Mutating a nanobody against acyl-homoserine-lactone synthase

Target, acyl-homoserine-lactone synthase from Rhodobacterales: MDRPLKYKQTYPLPEGFPELTPANGTSRAPNTLARLEIFAVKSSPPTSRGDIGNIRATTLNFRNIYEYGTLLAKYLETRKSIFIDQLKWQVGEADGMEFDQYDTPACRWVVLHEFGEVLGGVRLLPTTAECGVYSYMLRDAQRGILKGIPSDVLFIDAPVKHSVWEASRFFVAKDVASSRRLLVQQELFHQMTTVAMEGGATSILGIVPSVWARWSRRLNINASPVGAKFSIDGTVSQSVLFNIHK

Starting nanobody, numbered sequentially rather than by an antibody scheme: DVQLVESGGGLVQAGGSLRLSCAASGFTIRSNFIYWGRQAPGKGREWVSGIYWNIDITAYASSVKGRFTISRDNAKNTLYLQMNNLKPEDTALYYCVKILPNTWIDRNGYSPDAYWGQGTQVTVSS

Predicted structure:
């Protein structure tokens, strides 16, 4: 494998390197449904986990990626397809992949896939994570290091606790058939909570659109608001804490 | 039925202290998110301090941090706010709020899915 060349260059990070929503995009303000797809119920209410058929869940980290061929690359390419190509987020990309300063050895990438295709994914990062000056997205927003998320995003000092993990980049791929999207969303959420619990978490911290709060009641998901609602590019969002204990 | 009853307000000189209580009934405070808000005369509501039970973290608005301390007594099902070094700008109606899960809170502390106490008046004179 050739050595990386990026250590020999000084690349300024993009101004306003926003992670969740660009501040003032000329982008697709009216369509927020792609962000809400985990929470949009188009079929019968969930009663139990359905038959997932050939869907596989794989949790990747820097130590195990050799075991899964090109899966990490395909996951990062799918992130670009969703967050940059479809949602027009102004986030960084390189070589056809979307990734940022929070894709570190401390994180876990939970990937749903079938026959070599990525169906969905989510990134988990322990709130105890550190890499250079960076911790996790919500903490760094509060510290003023991460732009694009308000520094008052949380009511609390951002937790640094073994029992709290951050979730980000939750998506279902656009190619997933409408009839299967609910099943993929539910399985991804289940796997996300399982992986976090295996890491010692009792709670998951994240930013969701505010409409999700009422929708999640119908799915029996227990989430508490931990920040006031705020608006990014016309989308009203808020920080929540998912209780995954039990 | 859910009730929140605040007490402990009153008139106090600047630099003084008060301890507010919020007695809860109809639910167990250990299992819920509860916070103190306040509303000064002629101003909007302001979030003051809260407790997140499931991660055992307390939170404070920047205007009161270091001066106010939130605490609880689970046996009495009561939330407390110890207010020290009071200033005239702390004059307000103080109330406690129980927030239901799966809702939102705005920057003024309003939530559509909440139970509110009636409040207790705190007046800080010069």
């Amino acid at each position: 494998m050739d050595r990386p060349l990026k250590y020999k260059q000084t690349y300024p990070l993009p101004e306003g390197f926003p992670e969740l929503t660009p501040a003032n995009g000329t982008s697709r303000a009216p369509n927020t449904l792609a962000r809400l797809e985990i929470f949009a119920v188009k079929s019968s209410p969930p009663t139990s986990r359905g038959d997932i058929g050939n869907i596989r869940a794989t949790t990747l980290n820097f130590r195990n990626i050799y075991e899964y061929g090109t899966l990490l690359a395909k996951y990062l390419e799918t992130r670009k397809s969703i967050f940059i190509d479809q949602l027009k987020w102004q986030v960084g990309e390189a070589d056809g992949m979307e990734f940022d300063q929070y894709d570190t050895p401390a994180c876990r990438w939970v990937v749903l896939h079938e026959f070599g295709e990525v169906l969905g994914g989510v990134r988990l990062l322990p709130t105890t994570a550190e890499c250079g000056v960076y911790s996790y997205m919500l903490r760094d927003a509060q510290r003023g290091i991460l732009k694009g998320i308000p520094s008052d995003v949380l009511f609390i000092d951002a937790p640094v606790k073994h029992s709290v993990w951050e979730a980000s980049r939750f998506f279902v791929a656009k190619d997933v058939a409408s009839s299967r999207r609910l099943l993929v969303q539910q399985e991804l959420f289940h796997q996300m909570t399982t992986v976090a619990m295996e890491g010692g978490a009792t709670s998951i911290l994240g930013i969701v659109p505010s409409v999700w709060a009422r929708w999640s009641r119908r799915l029996n998901i227990n989430a508490s608001p931990v920040g006031a609602k705020f608006s990014i590019d016309g989308t009203v969002s808020q920080s929540v804490l998912f209780n995954i204990h039990k | 039925d859910v009730q929140l009853v605040e007490s402990g307000g009153g008139l106090v000189q600047a630099g003084g202290s008060l301890r507010l209580s919020c007695a809860a009934s109809g639910f167990t405070i250990r299992s819920n998110f509860i916070y103190w808000g306040r509303q000064a005369p002629g101003k909007g509501r302001e979030w003051v301090s809260g407790i997140y039970w499931n991660i055992d973290i307390t939170a404070y608005a920047s205007s009161v941090k270091g001066r106010f301390t939130i605490s609880r007594d689970n046996a009495k099902n009561t939330l407390y706010l110890q207010m020290n070094n009071l200033k005239p700008e702390d004059t307000a109606l103080y109330y406690c709020v129980k927030i239901l899960p799966n809702t939102w809170i705005d920057r003024n502390g309003y939530s559509p899915d909440a139970y509110w106490g009636q409040g207790t008046q705190v007046t800080v004179s010069s």

All structures and changes in binding described here were predicted by computation, not measured.

1. Applied to the starting nanobody, p.Tyr52Leu + p.Asn102Trp + p.Asp113Gln was predicted to be detrimental to binding. In CDR2, Leu52 lost the tyrosine's contact with target Ile156 and its hydrogen bond to the target's Pro225 backbone. In CDR3, Trp102 covered more surface but gave up hydrogen bonds to target Ser216 and Arg217, while Gln113 replaced salt bridges to target Arg214 and Arg217 with a hydrogen bond to the latter. Losing polar interactions may have outweighed the extra packing, though no single mutation could be blamed. The starting design stayed.

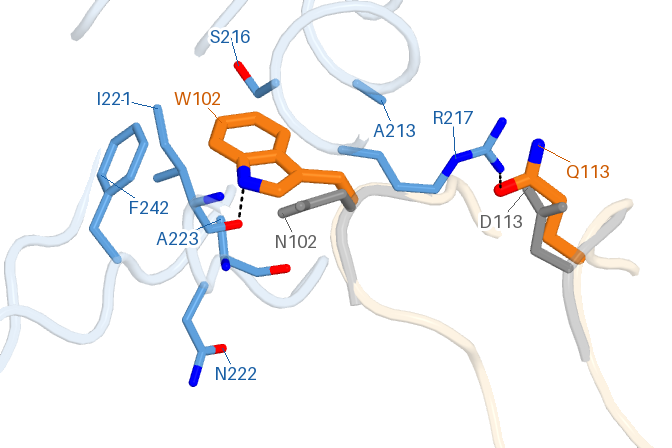
Close-up of p.Asn102Trp and p.Asp113Gln with target Ser216, Arg217, Ile221 and Ala223, showing old side chains in gray, new ones in orange and target residues in blue. Here and below, any dashes link polar atoms that lie close in one sampled model; a bond that most other predictions lack is treated as absent in the text.

2. The p.Ile105Trp change in CDR3 seemed to hurt predicted binding and was dropped. Like isoleucine, tryptophan lay against target Phe155 and Pro225, but the main-chain hydrogen bond to target Lys229 disappeared. The nanobody shifted, and its Thr103 lost a hydrogen bond to target Gln238. The indole was probably too bulky to let the loop stay close.

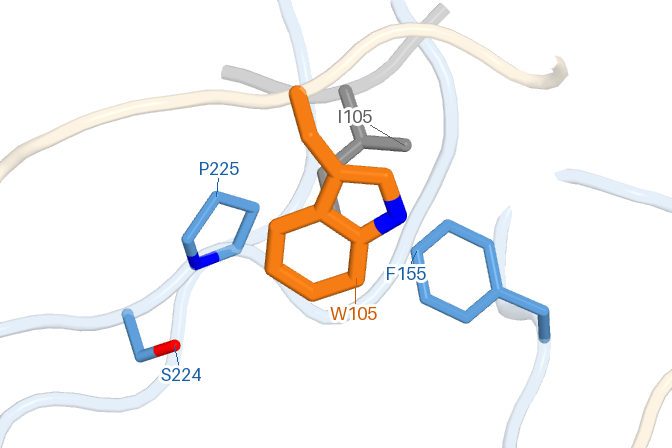
Close-up of p.Ile105Trp with target Phe155, Ser224 and Pro225.

3. Following p.Ile55Pro in CDR2, the complex showed improved binding in the model. Isoleucine had touched target Val164 and Leu241, whereas proline made no lasting contact. However, the nanobody settled differently, bringing its Tyr52 against target Pro225 and Leu241 and its Phe33 against target Ser224, while its Ile57 left target Pro159 and Lys161. Proline restricts the backbone and may have favored a better-fitting loop shape. This became the best design so far.

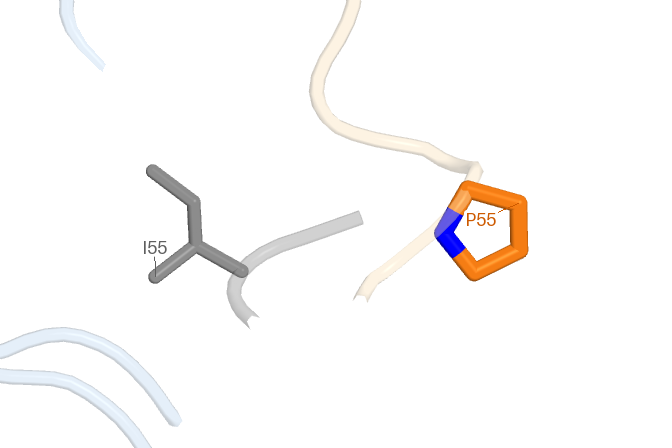
Close-up of p.Ile55Pro, with the previous binder superimposed on the new pose.

4. Carrying p.Asn54Asp, the nanobody was predicted to bind more strongly than the best design so far. This CDR2 asparagine had only grazed target Ser163. Aspartate, nearly the same shape but negatively charged, formed a salt bridge with target Lys161, and the binder's Asp56 joined in. Charge pairing was the likely benefit, and the mutation was kept.

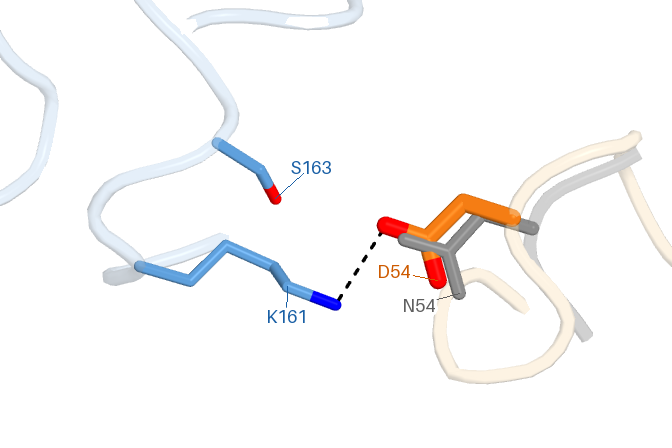
Close-up of p.Asn54Asp with target Lys161 and Ser163.

5. Applied next, p.Ser31Asp + p.Trp104Met + p.Ile105Val was predicted to be roughly neutral for binding. In CDR1, Asp31 only brushed target Asn222 and Asn243, as serine had. Flexible Met104 in CDR3 exchanged tryptophan's contact with target Lys229 for packing against target Ser210, Ser237 and Gln238. Val105 preserved isoleucine's contacts and added a backbone hydrogen bond to target Gln238. The new contacts brought no clear gain, so the variant was set aside.

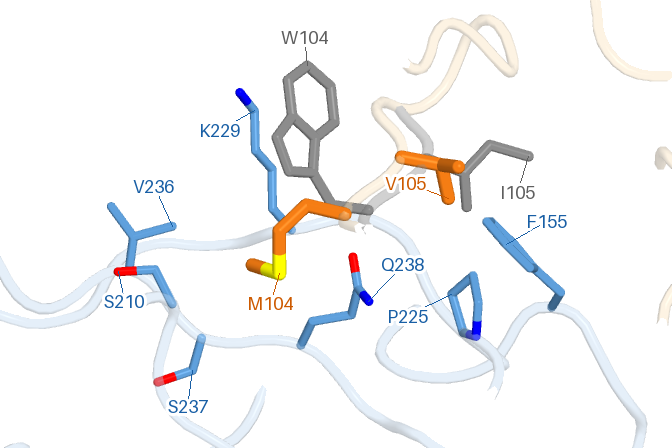
Close-up of p.Ile105Val and p.Trp104Met with target Phe155, Ser210, Pro225, Lys229, Ser237 and Gln238.

6. The p.Ser31Asp + p.Phe33Ala + p.Trp104Met + p.Ile105Val combination seemed to help predicted binding. It differed from variant 5 only at CDR1 position 33, where alanine all but gave up phenylalanine's contact with target Ser224. The Asp31 backbone now hydrogen-bonded to target Asn222 and Asn243, Met104 also reached target Ala213 and Lys229, and Val105 behaved as in variant 5. Removing the ring apparently made the difference in this background, perhaps by letting neighboring residues approach. All four mutations were carried forward.

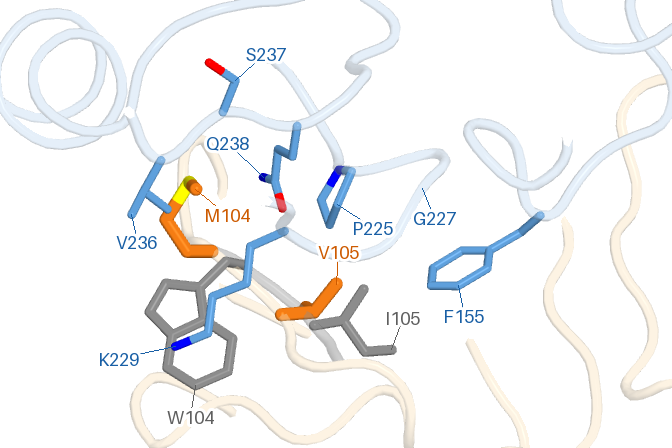
Close-up of p.Ile105Val and p.Trp104Met with target Phe155, Pro225, Lys229, Val236, Ser237 and Gln238.

7. Following p.Asp54Met, the modelled complex showed impaired binding. Uncharged methionine could not pair with target Lys161 and only skimmed target Thr202. The binder's Asp56 lost its bridge to that lysine too, reinforcing the idea that this spot favored an acid. Asp54 stayed.

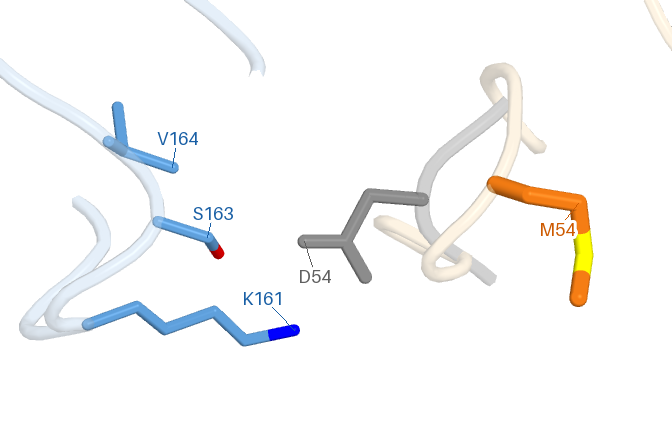
Close-up of p.Asp54Met with target Lys161, Ser163 and Val164.

8. Carrying p.Leu100Val, the nanobody was expected to bind about as well as the best design so far. Neither side chain at this CDR3 position made persistent contact with the target. Binder Asn102 and Met104 lost packing against target Ala223 and Ala213 respectively, at no evident cost. Leucine was retained.

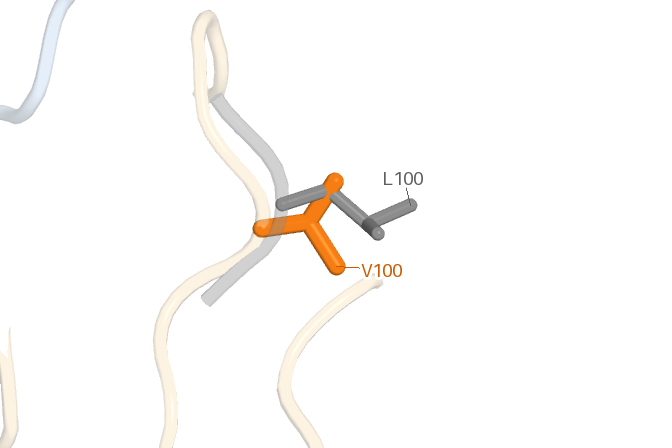
Close-up of p.Leu100Val.

9. In CDR2, p.Thr58Ile was predicted to be neutral for binding and was not adopted. Both residues only brushed target Ile156 and Asp157, so the more hydrophobic side chain probably had little to bury itself against.

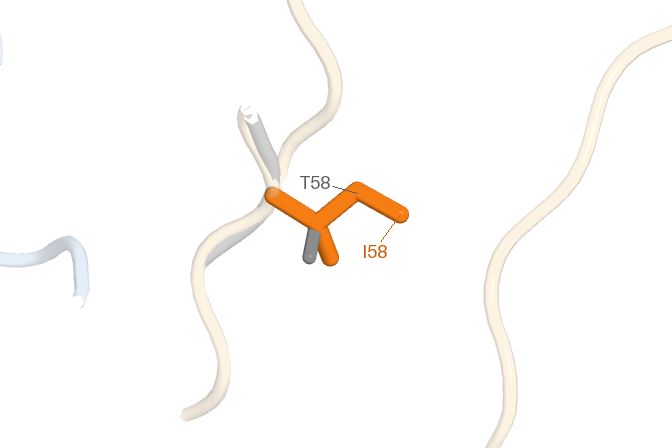
Close-up of p.Thr58Ile.

10. The p.Tyr52Ile change seemed to weaken predicted binding. Tyrosine had spanned target Ile156, Ser224, Val226 and Leu241 while hydrogen-bonding to the target's Pro225 backbone. Isoleucine kept only the Leu241 contact, and the binder's Ile57 lost its own contact with that leucine. As with leucine in variant 1, an aliphatic side chain apparently lacked the ring's reach and its hydroxyl. Tyr52 stayed.

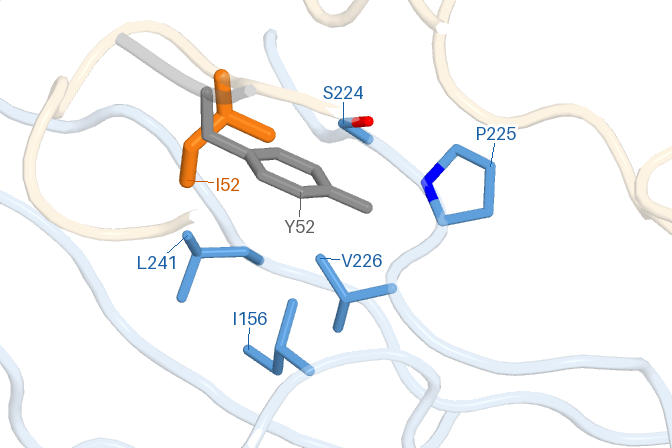
Close-up of p.Tyr52Ile with target Ile156, Ser224, Pro225, Val226 and Leu241.

11. Following p.Ile29Phe + p.Tyr110Asp + p.Ser111Ala, the complex showed improved binding in the prediction. None of these positions, the first in CDR1 and the others in CDR3, held steady contact with the target before or after. Elsewhere, the binder's Pro101 backbone gained a hydrogen bond to target Arg217, while Met104 left target Ala213. An indirect effect on loop shape was plausible, but the contacts did not settle the cause. The set was carried forward.

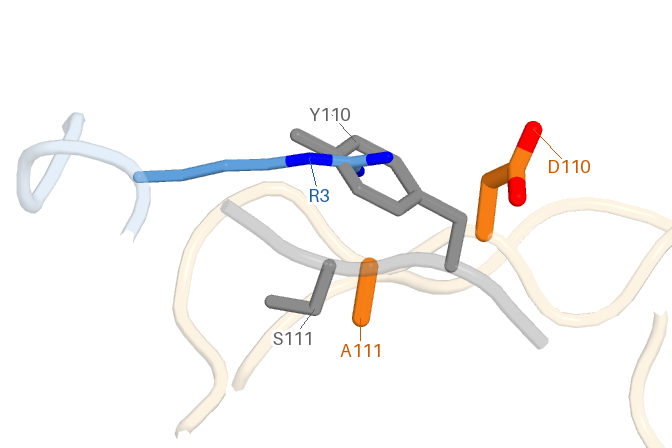
Close-up of p.Ser111Ala and p.Tyr110Asp with target Arg3.

12. Carrying p.Asp54Glu, the nanobody was predicted to bind much like the best design so far. The longer acid kept the salt bridge to target Lys161 and added hydrogen bonds to target Ser163, Thr202 and Ser203. Charge appeared to matter more than these additions, which may merely have replaced bonds to water. Aspartate was retained.

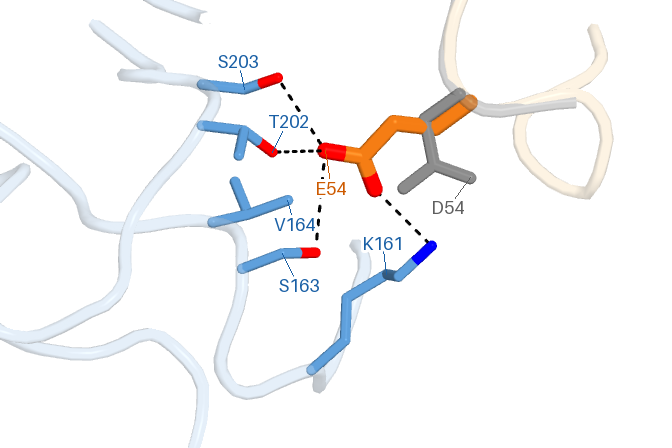
Close-up of p.Asp54Glu with target Lys161, Ser163, Thr202 and Ser203.

13. The reversion p.Asp110Tyr was predicted to be neutral for binding. Neither residue engaged the target consistently, although binder Asn102 gained contact with target Trp212. This suggested that the gain in variant 11 owed more to Phe29, Ala111 or both. Asp110 stayed.

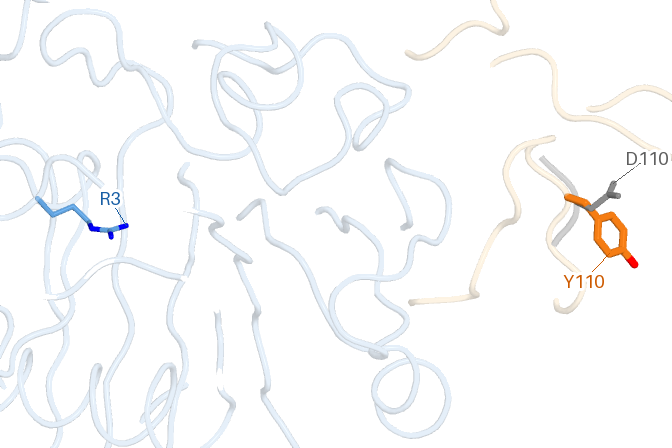
Close-up of p.Asp110Tyr with target Arg3.

14. The p.Thr58Ile + p.Pro112Val + p.Ala114Gly combination seemed to do little to predicted binding and was not kept. Position 58 again only grazed target Ile156 and Asp157, and the CDR3 positions had no stable target contact in either form. Binder Asp106 gained a salt bridge to target Lys229 while binder Ala59 lost contact with target Ile156, changes that may have offset each other.

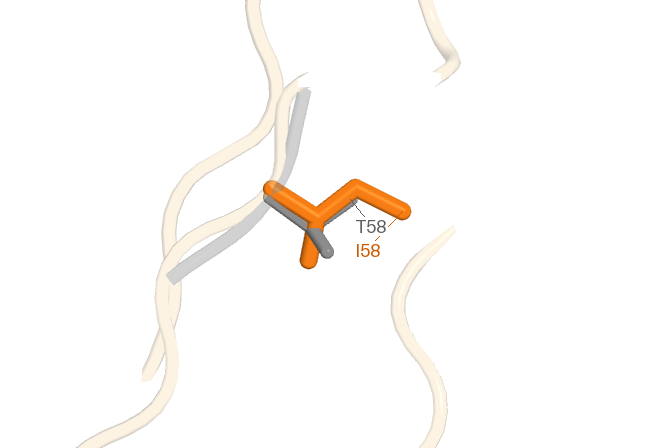
Close-up of p.Thr58Ile.

The best design overall was variant 11, which also carried the mutations of variants 3, 4 and 6. It was predicted to bind far better than the starting nanobody, with a confidently modelled interface.

Final sequence: DVQLVESGGGLVQAGGSLRLSCAASGFTFRDNAIYWGRQAPGKGREWVSGIYWDPDITAYASSVKGRFTISRDNAKNTLYLQMNNLKPEDTALYYCVKILPNTMVDRNGDAPDAYWGQGTQVTVSS

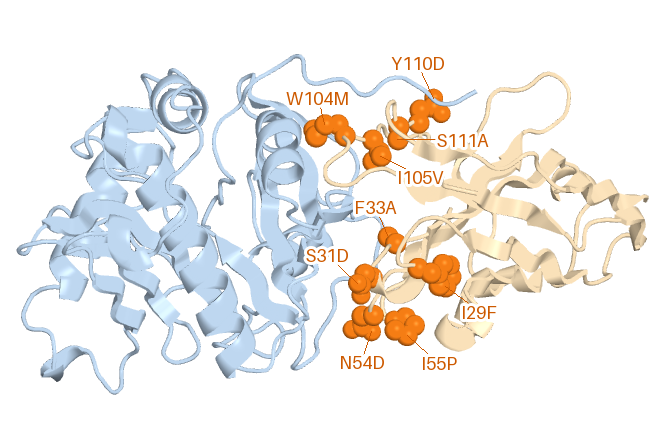
The whole final complex, with the target in pale blue, the binder in pale orange and side chains that differ from the start as orange spheres.

For this target, the predictions favored hydrophobic packing around its Phe155, Ile156, Pro225 and Leu241, supplied by binder Tyr52, Trp53, Ile57, Ala59, Ile99 and Val105. Position 52 did best as tyrosine, and position 105 suited valine or isoleucine, which preserved the main-chain bond to target Lys229. Position 54 favored either acid opposite target Lys161. Binder Asn102 hydrogen-bonded to target Ser216 and Ala223, and binder Lys65, Arg107 and Asp113 paired with target Asp157, Asp152 and Arg217 respectively, though none was tested alone. Proline at 55 was favored, as was alanine at 33 alongside Asp31, Met104 and Val105, while binder positions 58, 100 and 110 tolerated the swaps tried. The predictions argued against tryptophan at 105, an aliphatic residue at 52 and removing the negative charge at 54.